A lone arginine stood out at this site, a positive charge on a helix otherwise studded with glutamates and flanked by a strand. It belonged to the target, elongation factor 1-beta from a Thermoproteota archaeon, possibly just one domain of it. The binder was an antibody Fv with a heavy chain (HC) and a light chain (LC), each numbered sequentially. Every structure and binding effect here was computed, not measured, and could be mistaken.

The target sequence: MGRVLLEVVLYPESADVLDSVRSSLQSKLAEVAEIVDVSERPIAFGLSAIAVRLIVDESLGTEPVERVLGEISGLSSFNIERVTRVL

The starting design: VH: EVQLVESGGGLVQPGGSLRLSCAASGFTFNKDYSHWVRQSPGKGLEWVARIYIASGYTRYADSVKGRFTISADTSKNTAYLQMNSLRAEDTAIYYCSRAEGGGSFLLEYWGQGTLVTVSS VL: DIQMTQSPILLSASVGDRVTITCRASQDVSSYLAWYQQRTNGSPRLLIYSATSLASGVPSRFSGSRSGTDFTLTISSLQPEDEADYYCQQDSNVPYTFGAGTKVEIK

A model of the two together, with the target as the first chain:
């Protein structure tokens, strides 16, 4: 059964909610994926996006992750930048 | 208050192309997905494609992958389905669908549909 | 692809009857199962989402349940306006497959 690496960027609604989004993200994503790393990506003065790399089962696709991301309060949007098979 | 209106259907020859539009009004969130679903007498209801409107991330049914392209123009609140290399089995009523709010791939709101007929 | 096997294909019942439509997924879909109603010449209408949750504006006589990969739509007291085709659909994984439908007729 193949595994997939997802490279995802999350855009919080504001700087004020960054820490709560990060905490919510980590707890919820751990339920559906193996979290490889979490980092911050500056995008503007005082505003950062959250970059995460996740491993998921290829047979489950990106849907479990996308569901979790849609449930996070304080998240404006996300982007799945890359999907790579892990051989 | 929420409305989806499909347009762009018609008669086209096999191998031809057609572009469908889905004009949306009354939606207040961009954390949702736009979907295309088609319905034919032979295959019933068949999900075709979806797009995450905010970032443009897409998924497709295998039967249309490489031939159809879903896109969205947030400034016009409109999603599109570009259909290329059309085949007789693509004949169907095409619906767009969308949900308000995130966290699901729910087909909450549906348009009235637009008929695509692929025939020589 | 996840197959959604729906039964019965045709159900004929009287006003006031309790009717039950079943849907079996070929593999686990968790609770990611929706039910749609489609009246003649109409578009599909969401009735139930997440297997058991009633969609906004849908009468309370509609309900959904889950037992493993078996899902049920129940209409507790059939009304004339419930004459329609009913479809289940999994939204667990792409492609989001539909059942073949159940036609409900009023006799």
């Amino acid at each position: 059964m193949g595994r997939v690496l997802l490279e995802v960027v999350l855009y919080p609604e504001s700087a004020d909610v960054l820490d709560s989004v990060r905490s919510s993200l980590q707890s919820k994503l751990a339920e559906v994926a193996e979290i490889v790393d979490v980092s911050e990506r500056p995008i503007a003065f005082g505003l950062s996006a959250i970059a995460v790399r996740l491993i998921v089962d290829e047979s489950l696709g990106t849907e479990p992750v996308e569901r979790v991301l849609g449930e996070i309060s304080g998240l404006s949007s996300f982007n799945i930048e890359r999907v790579t098979r892990v051989l | 208050e929420v409305q989806l209106v499909e347009s762009g259907g018609g008669l086209v020859q096999p191998g031809g192309s057609l572009r469908l539009s889905c004009a949306a009004s009354g939606f207040t969130f961009n954390k949702d997905y736009s979907h295309w679903v088609r319905q034919s007498p032979g295959k019933g209801l068949e999900w075709v494609a979806r797009i995450y409107i905010a970032s443009g991330y897409t998924r497709y049914a295998d039967s249309v992958k490489g031939r159809f392209t879903i896109s969205a123009d947030t400034s016009k609140n409109t999603a599109y389905l570009q259909m290329n290399s059309l085949r007789a089995e693509d004949t169907a009523i095409y619906y767009c669908s969308r949900a308000e709010g995130g966290g699901s791939f729910l087909l909450e709101y549906w348009g009235q549909g637009t008929l695509v007929t692929v025939s020589s | 692809d996840i197959q959604m096997t729906q039964s019965p294909i045709l159900l004929s019942a009287s006003v006031g009857d309790r009717v039950t439509i079943t849907c079996r997924a070929s593999q686990d879909v968790s609770s990611y199962l929706a039910w749609y109603q489609q009246r003649t010449n109409g578009s599909p209408r969401l009735l139930i989402y997440s297997a058991t949750s009633l969609a906004s504006g849908v009468p309370s006589r509609f309900s959904g349940s889950r037992s493993g990969t078996d899902f049920t739509l129940t209409i507790s007291s059939l009304q004339p306006e419930d004459e329609a085709d009913y479809y289940c659909q999994q939204d667990s994984n792409v492609p989001y497959t539909f059942g073949a439908g159940t036609k409900v007729e009023i006799k």

Residues marked HC or LC belong to the antibody, and unmarked ones to the target. In the starting model, that arginine, Arg67, shared its helix with Glu63 and Glu66, and all were met by loops from the antibody. CDR-H1 and CDR-H2 also reached the stretch from Leu75 to Ile80. Each round was built on the running best and compared with it.

## Round 1: HC 52 and 103

HC Tyr52Glu/Gly103Trp was predicted to impair binding severely. HC Tyr52, in CDR-H2, had rested against Phe78, while HC Gly103, in CDR-H3, had only grazed Arg67 and Gly70. The variant could not be placed reliably on the target. A charge beside a phenyl ring and a bulky indole near the helix were both plausible culprits, and both were dropped.

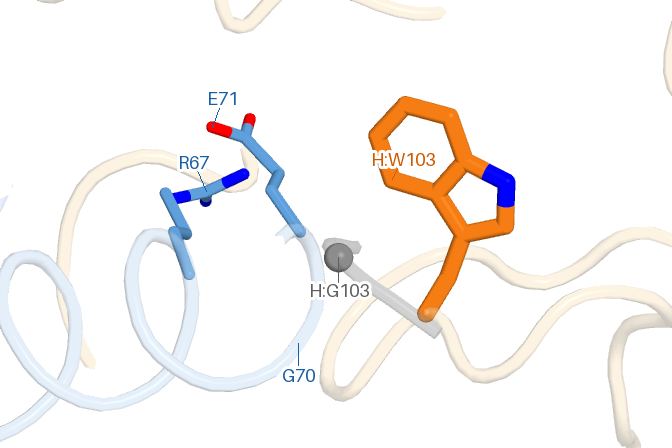
HC Gly103Trp is overlaid on the earlier design's pose near Arg67, Gly70 and Glu71, with the old side chain gray, the new one orange and target residues blue. Dashes in these pictures mark polar contacts in a single prediction; only those that persist from model to model count as bonds in the text.

## Round 2: LC 91

LC Asp91Ser underperformed badly in silico. The CDR-L3 aspartate had hydrogen-bonded to Arg67 through its backbone, which serine could also do, so that contact did not explain why no dependable binding mode emerged. Perhaps the negative charge had attracted Arg67 or helped shape the loop. The aspartate stayed.

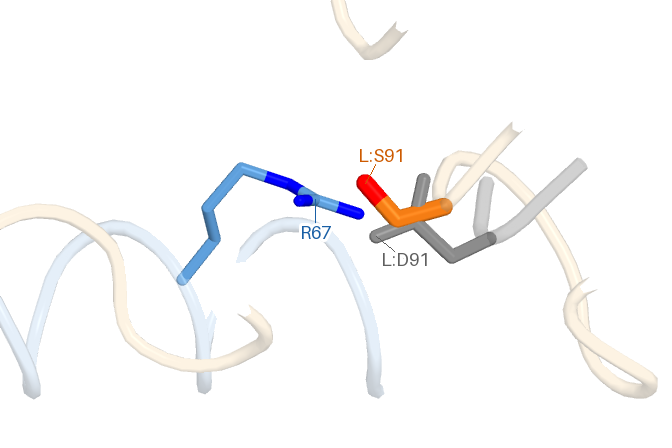
LC Asp91Ser is shown beside Arg67.

## Round 3: HC 33

With HC Tyr33Thr, the complex was predicted to be strongly destabilized. The CDR-H1 tyrosine had hydrogen-bonded to Glu66, and without it the antibody's placement became uncertain. Threonine kept a hydroxyl, but probably held it far short of the glutamate. The starting design remained the running best.

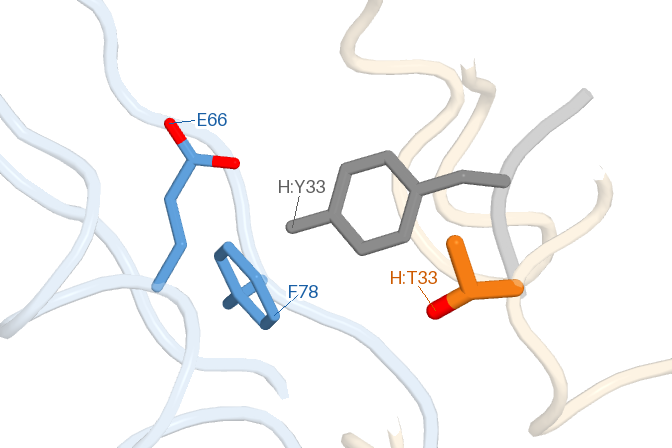
HC Tyr33Thr is shown with Glu66 and Phe78.

## Round 4: HC 52 and 103

HC Tyr52Phe/Gly103Arg fell far short of the running best in silico and was discarded. Phenylalanine preserved the ring that had lain against Phe78, yet no trustworthy complex resulted. Suspicion leaned toward the arginine, which brought bulk and positive charge close to Arg67, though the missing hydroxyl could not be cleared.

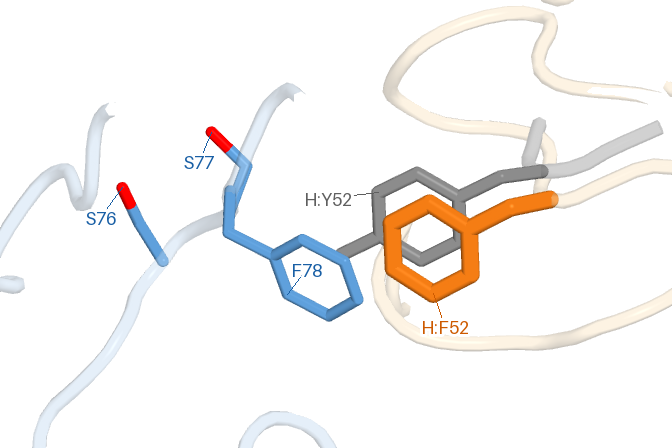
HC Tyr52Phe is shown with Ser76, Ser77 and Phe78.

## Round 5: HC 105 and LC 91

The pairing HC Phe105Gly/LC Asp91Met was predicted to impair binding greatly. HC Phe105, in CDR-H3, had lain across Glu63, Glu66 and Arg67, and LC Asp91 had offered Arg67 its backbone. The variant, stripped of both a broad ring and a charge, had no reliable fit. Either loss could have sufficed, and neither substitution was kept.

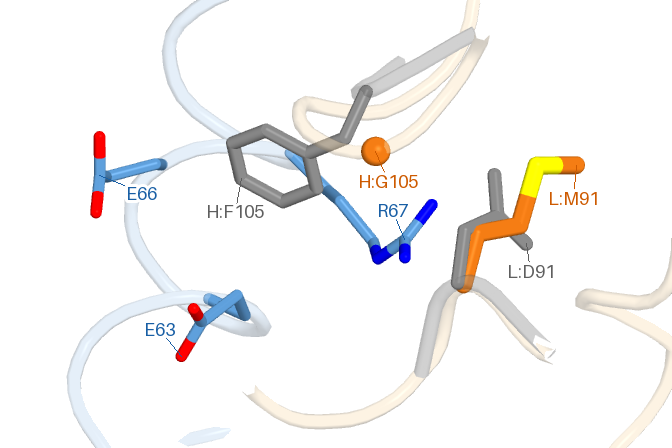
HC Phe105Gly/LC Asp91Met is overlaid on the earlier design's pose with Glu63, Glu66 and Arg67.

## Round 6: HC 103

On its own, HC Gly103Met was predicted to destabilize the complex severely. The glycine had merely brushed Arg67 and Gly70, yet even a flexible, neutral replacement left the binding mode unresolved. The position may have lacked room, or the loop may have needed glycine's backbone freedom. Either would also fit the tryptophan and arginine variants. Glycine was retained.

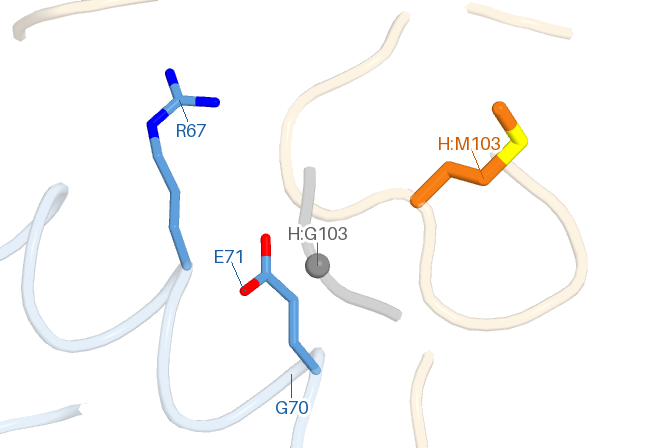
HC Gly103Met is overlaid on the earlier design's pose near Arg67, Gly70 and Glu71.

## Round 7: LC 96

LC Tyr96Phe was predicted to improve binding and became the running best. The CDR-L3 tyrosine had hydrogen-bonded to Glu63, whereas phenylalanine simply leaned against it, and HC Arg50 now nestled against that glutamate too. Glu63 already had salt bridges from HC Arg50 and HC Arg59, so the hydroxyl may have been redundant, and its removal may have allowed a closer fit.

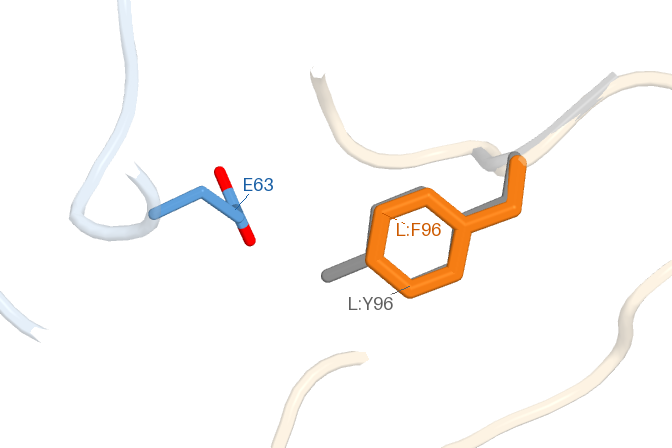
LC Tyr96Phe is shown beside Glu63.

## Round 8: HC 55 and LC 94

HC Ser55His/LC Val94Asn underperformed by a wide margin in silico. In CDR-H2, the serine had hydrogen-bonded to the Phe78 backbone and touched Asn79. Histidine bonded to Ser77 instead and lay against Tyr11, Phe78 and Asn79. In CDR-L3, asparagine hardly reached Glu63, which valine had covered, and HC Tyr33 lost some close contact with Glu66. New contacts on the strand apparently did not offset these losses. Blame could not be divided, and both were dropped.

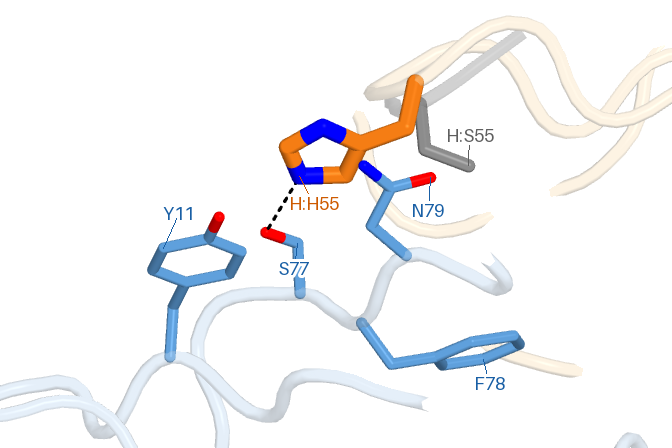
HC Ser55His is shown with Tyr11, Ser77, Phe78 and Asn79.

## Round 9: HC 59 and LC 32

A large destabilization of the complex was predicted for HC Arg59Lys/LC Tyr32Ala. The CDR-H2 lysine preserved arginine's hydrogen bond to Thr62 and salt bridge with Glu63. Alanine in CDR-L1, however, scarcely met Arg67, where the tyrosine ring had rested. A backbone hydrogen bond from LC Ser92 to Arg67 also vanished, as did the snug fit of HC Arg50 against Glu63. Uncovering Arg67 seemed the likelier cause, though it was not isolated. The pair was set aside.

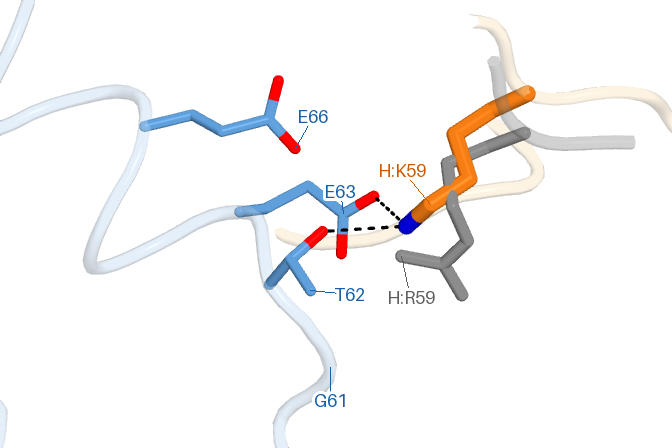
HC Arg59Lys is shown with Gly61, Thr62, Glu63 and Glu66.

## Round 10: HC 55 and LC 93

HC Ser55Arg/LC Asn93Lys was predicted to impair binding sharply. Both original residues had hydrogen-bonded to target backbone, the serine at Phe78 and the CDR-L3 asparagine, by this stage, at Leu60. With long, charged replacements, no credible arrangement was found. Such close-range bonds probably suited short side chains, though either substitution could have been responsible. Neither was carried forward.

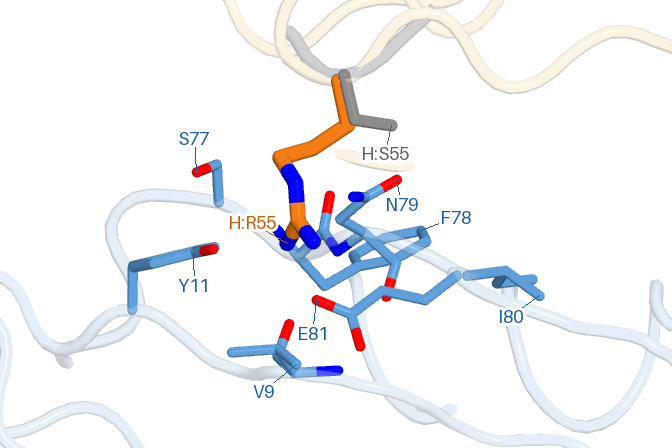
HC Ser55Arg is overlaid on the earlier design's pose near Tyr11 and Ser77 through Glu81.

## Round 11: HC 57 and 99

HC Tyr57Leu/Ala99Gly outperformed the running best in silico and replaced it. The CDR-H2 leucine kept tyrosine's contacts with Glu66 and Ile80 but gave up Thr62. HC 99, in CDR-H3, made no lasting target contact before or after. HC Tyr52 and HC Ala54 settled against Ser77, and LC Tyr32 gained a hydrogen bond to Arg67, while HC Tyr33 and HC Arg50 sat less snugly on Glu66 and Glu63, respectively. A smaller hydrophobe or a more flexible loop may have let the antibody shift toward the strand, so the credit belonged to the pair.

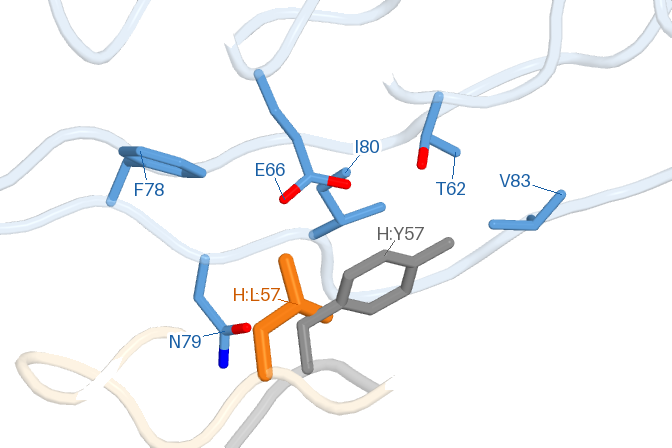
HC Tyr57Leu is shown with Thr62, Glu66, Phe78, Asn79, Ile80 and Val83.

## Round 12: HC 29

HC Phe29Ser was predicted to stabilize the complex, giving a new running best. Neither residue at this CDR-H1 position held a steady contact with the target, and LC Tyr32 actually lost its hydrogen bond to Arg67. The contacts did not explain the gain, which may have come indirectly through loop shape.

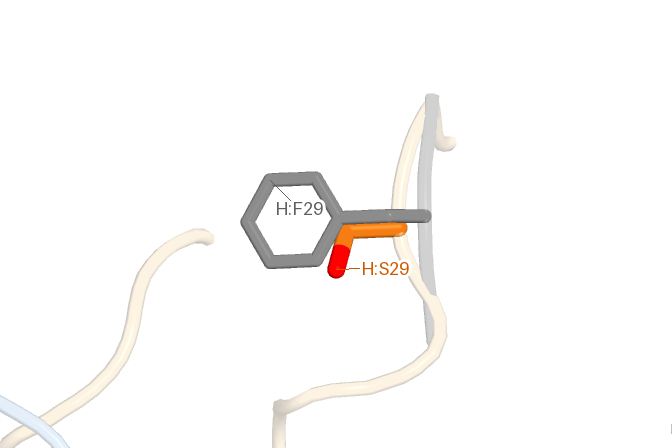
HC Phe29Ser is shown with no target residue close enough to be drawn.

## Round 13: HC 105

For HC Phe105Ile, binding was predicted to be greatly impaired. The ring had spanned Glu63, Glu66 and Arg67, and isoleucine gave no dependable complex. It was hydrophobic too, but its branched shape probably could not cover the same stretch of helix. Phenylalanine stayed.

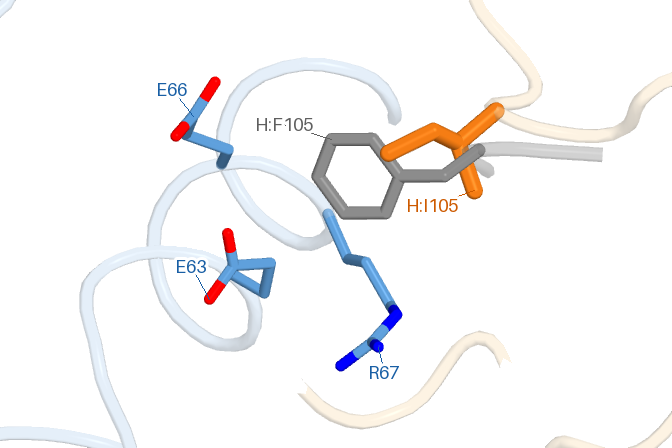
HC Phe105Ile is overlaid on the earlier design's pose with Glu63, Glu66 and Arg67.

## Round 14: HC 105

HC Phe105Leu underperformed heavily in silico and was not kept. Leucine branched farther from the backbone, as phenylalanine did, yet the antibody's position over the helix was again uncertain. This suggested a need for the flat aromatic face, which could lie along the glutamate side chains and against Arg67.

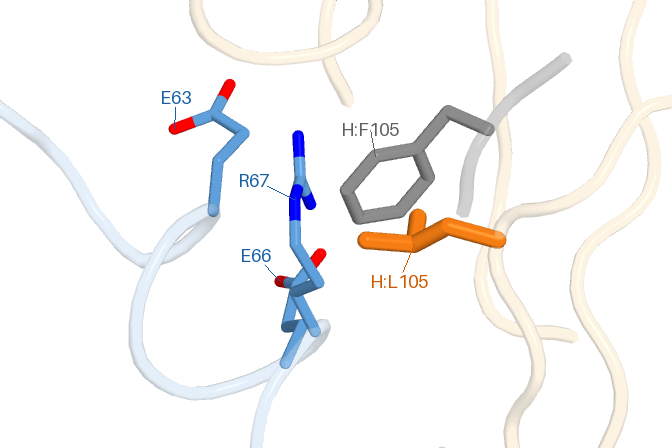
HC Phe105Leu is shown with Glu63, Glu66 and Arg67.

## Round 15: HC 105

The complex was predicted to be much destabilized by HC Phe105Val. No reliable model replaced the ring's contacts with the helix. Valine, smaller still, presumably left much of that surface uncovered, and the running best stood.

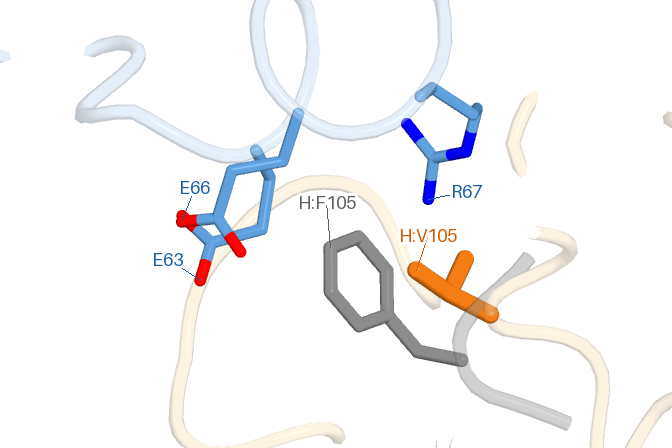
HC Phe105Val is shown with Glu63, Glu66 and Arg67.

## Round 16: HC 54

HC Ala54Asn was predicted to impair binding markedly. The CDR-H2 asparagine kept alanine's contact with Ser77 and added a hydrogen bond to the Ser76 backbone, and LC Tyr32 regained its bond to Arg67. However, HC Tyr52 drew away from Ser77. The larger, polar side chain may have disturbed the loop's fit, although the contacts hardly accounted for so large a drop. Alanine was retained.

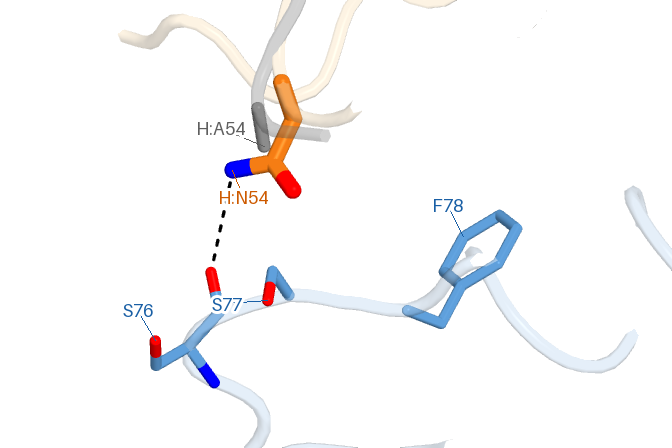
HC Ala54Asn is shown with Ser76, Ser77 and Phe78.

## Round 17: HC 50

In silico, HC Arg50Asn greatly underperformed the running best. The CDR-H2 arginine had formed salt bridges with Glu63 and Glu66, while the short, neutral asparagine made no lasting target contact. HC Arg59 picked up a salt bridge with Glu66, but apparently could not replace a charge seated between the glutamates. The arginine stayed.

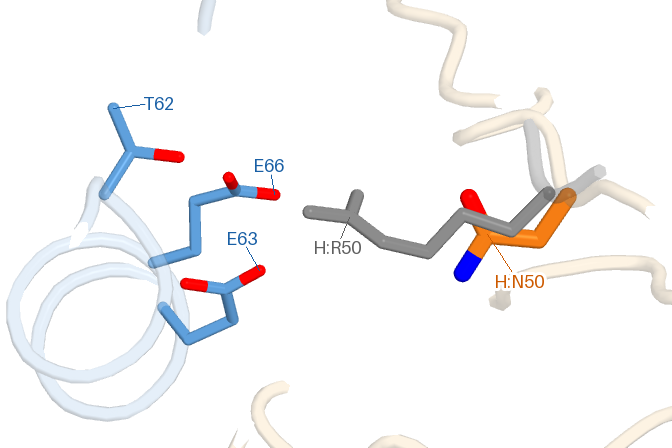
HC Arg50Asn is shown with Thr62, Glu63 and Glu66.

## Round 18: HC 105

HC Phe105Arg was predicted to destabilize the complex severely and was discarded. A positive charge might have suited Glu63 and Glu66, but the ring had also touched Arg67, and the variant found no convincing placement. Like the uncharged replacements, arginine lacked the aromatic ring, and repulsion from Arg67 may have added to the cost.

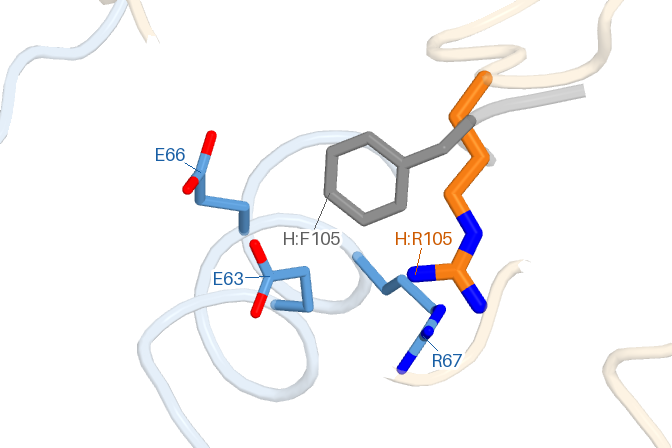
HC Phe105Arg is overlaid on the earlier design's pose with Glu63, Glu66 and Arg67.

## What the predictions favored

The overall best came from round 12 and carried HC Phe29Ser/Tyr57Leu/Ala99Gly with LC Tyr96Phe. It far outperformed the starting design in silico, and its interface was modelled with confidence.

The final design: VH: EVQLVESGGGLVQPGGSLRLSCAASGFTSNKDYSHWVRQSPGKGLEWVARIYIASGLTRYADSVKGRFTISADTSKNTAYLQMNSLRAEDTAIYYCSRGEGGGSFLLEYWGQGTLVTVSS VL: DIQMTQSPILLSASVGDRVTITCRASQDVSSYLAWYQQRTNGSPRLLIYSATSLASGVPSRFSGSRSGTDFTLTISSLQPEDEADYYCQQDSNVPFTFGAGTKVEIK

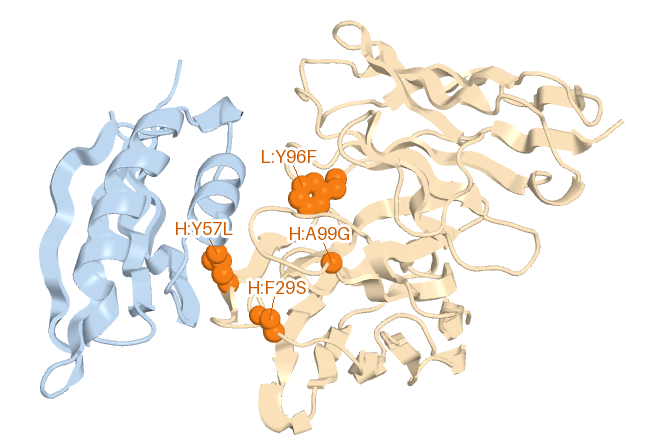
The whole final complex is shown with the target pale blue, the binder pale orange and side chains differing from the start as orange spheres.

On the helix, the predictions favored long positive side chains for Glu63 and Glu66, supplied by HC Arg50 and HC Arg59, with HC Tyr33 reaching Glu66. They also favored nonpolar cover: an aromatic ring at HC 105, phenylalanine over tyrosine at LC 96 and, less certainly, valine at LC 94. Arg67 was met by the ring of LC Tyr32 and the backbones of LC Asp91 and LC Ser92, with aspartate preferred at LC 91.

Along the strand, they favored compact residues, HC Ala54 and HC Ser55, beside the ring of HC Tyr52, and accepted leucine at HC 57 against Ile80. HC Lys31 and LC Asn93 held the edges through target backbone, the lysine also pairing with Glu13. Serine at HC 29 helped without steadily touching the target.

The predictions argued against replacing glycine at HC 103 with anything bulky, enlarging the small CDR-H2 residues, shortening the partners of the glutamates or giving up the ring at HC 105. Extra hydrogen bonds were no guarantee: the favored designs shed some and kept the salt bridges and the aromatic cover over the helix.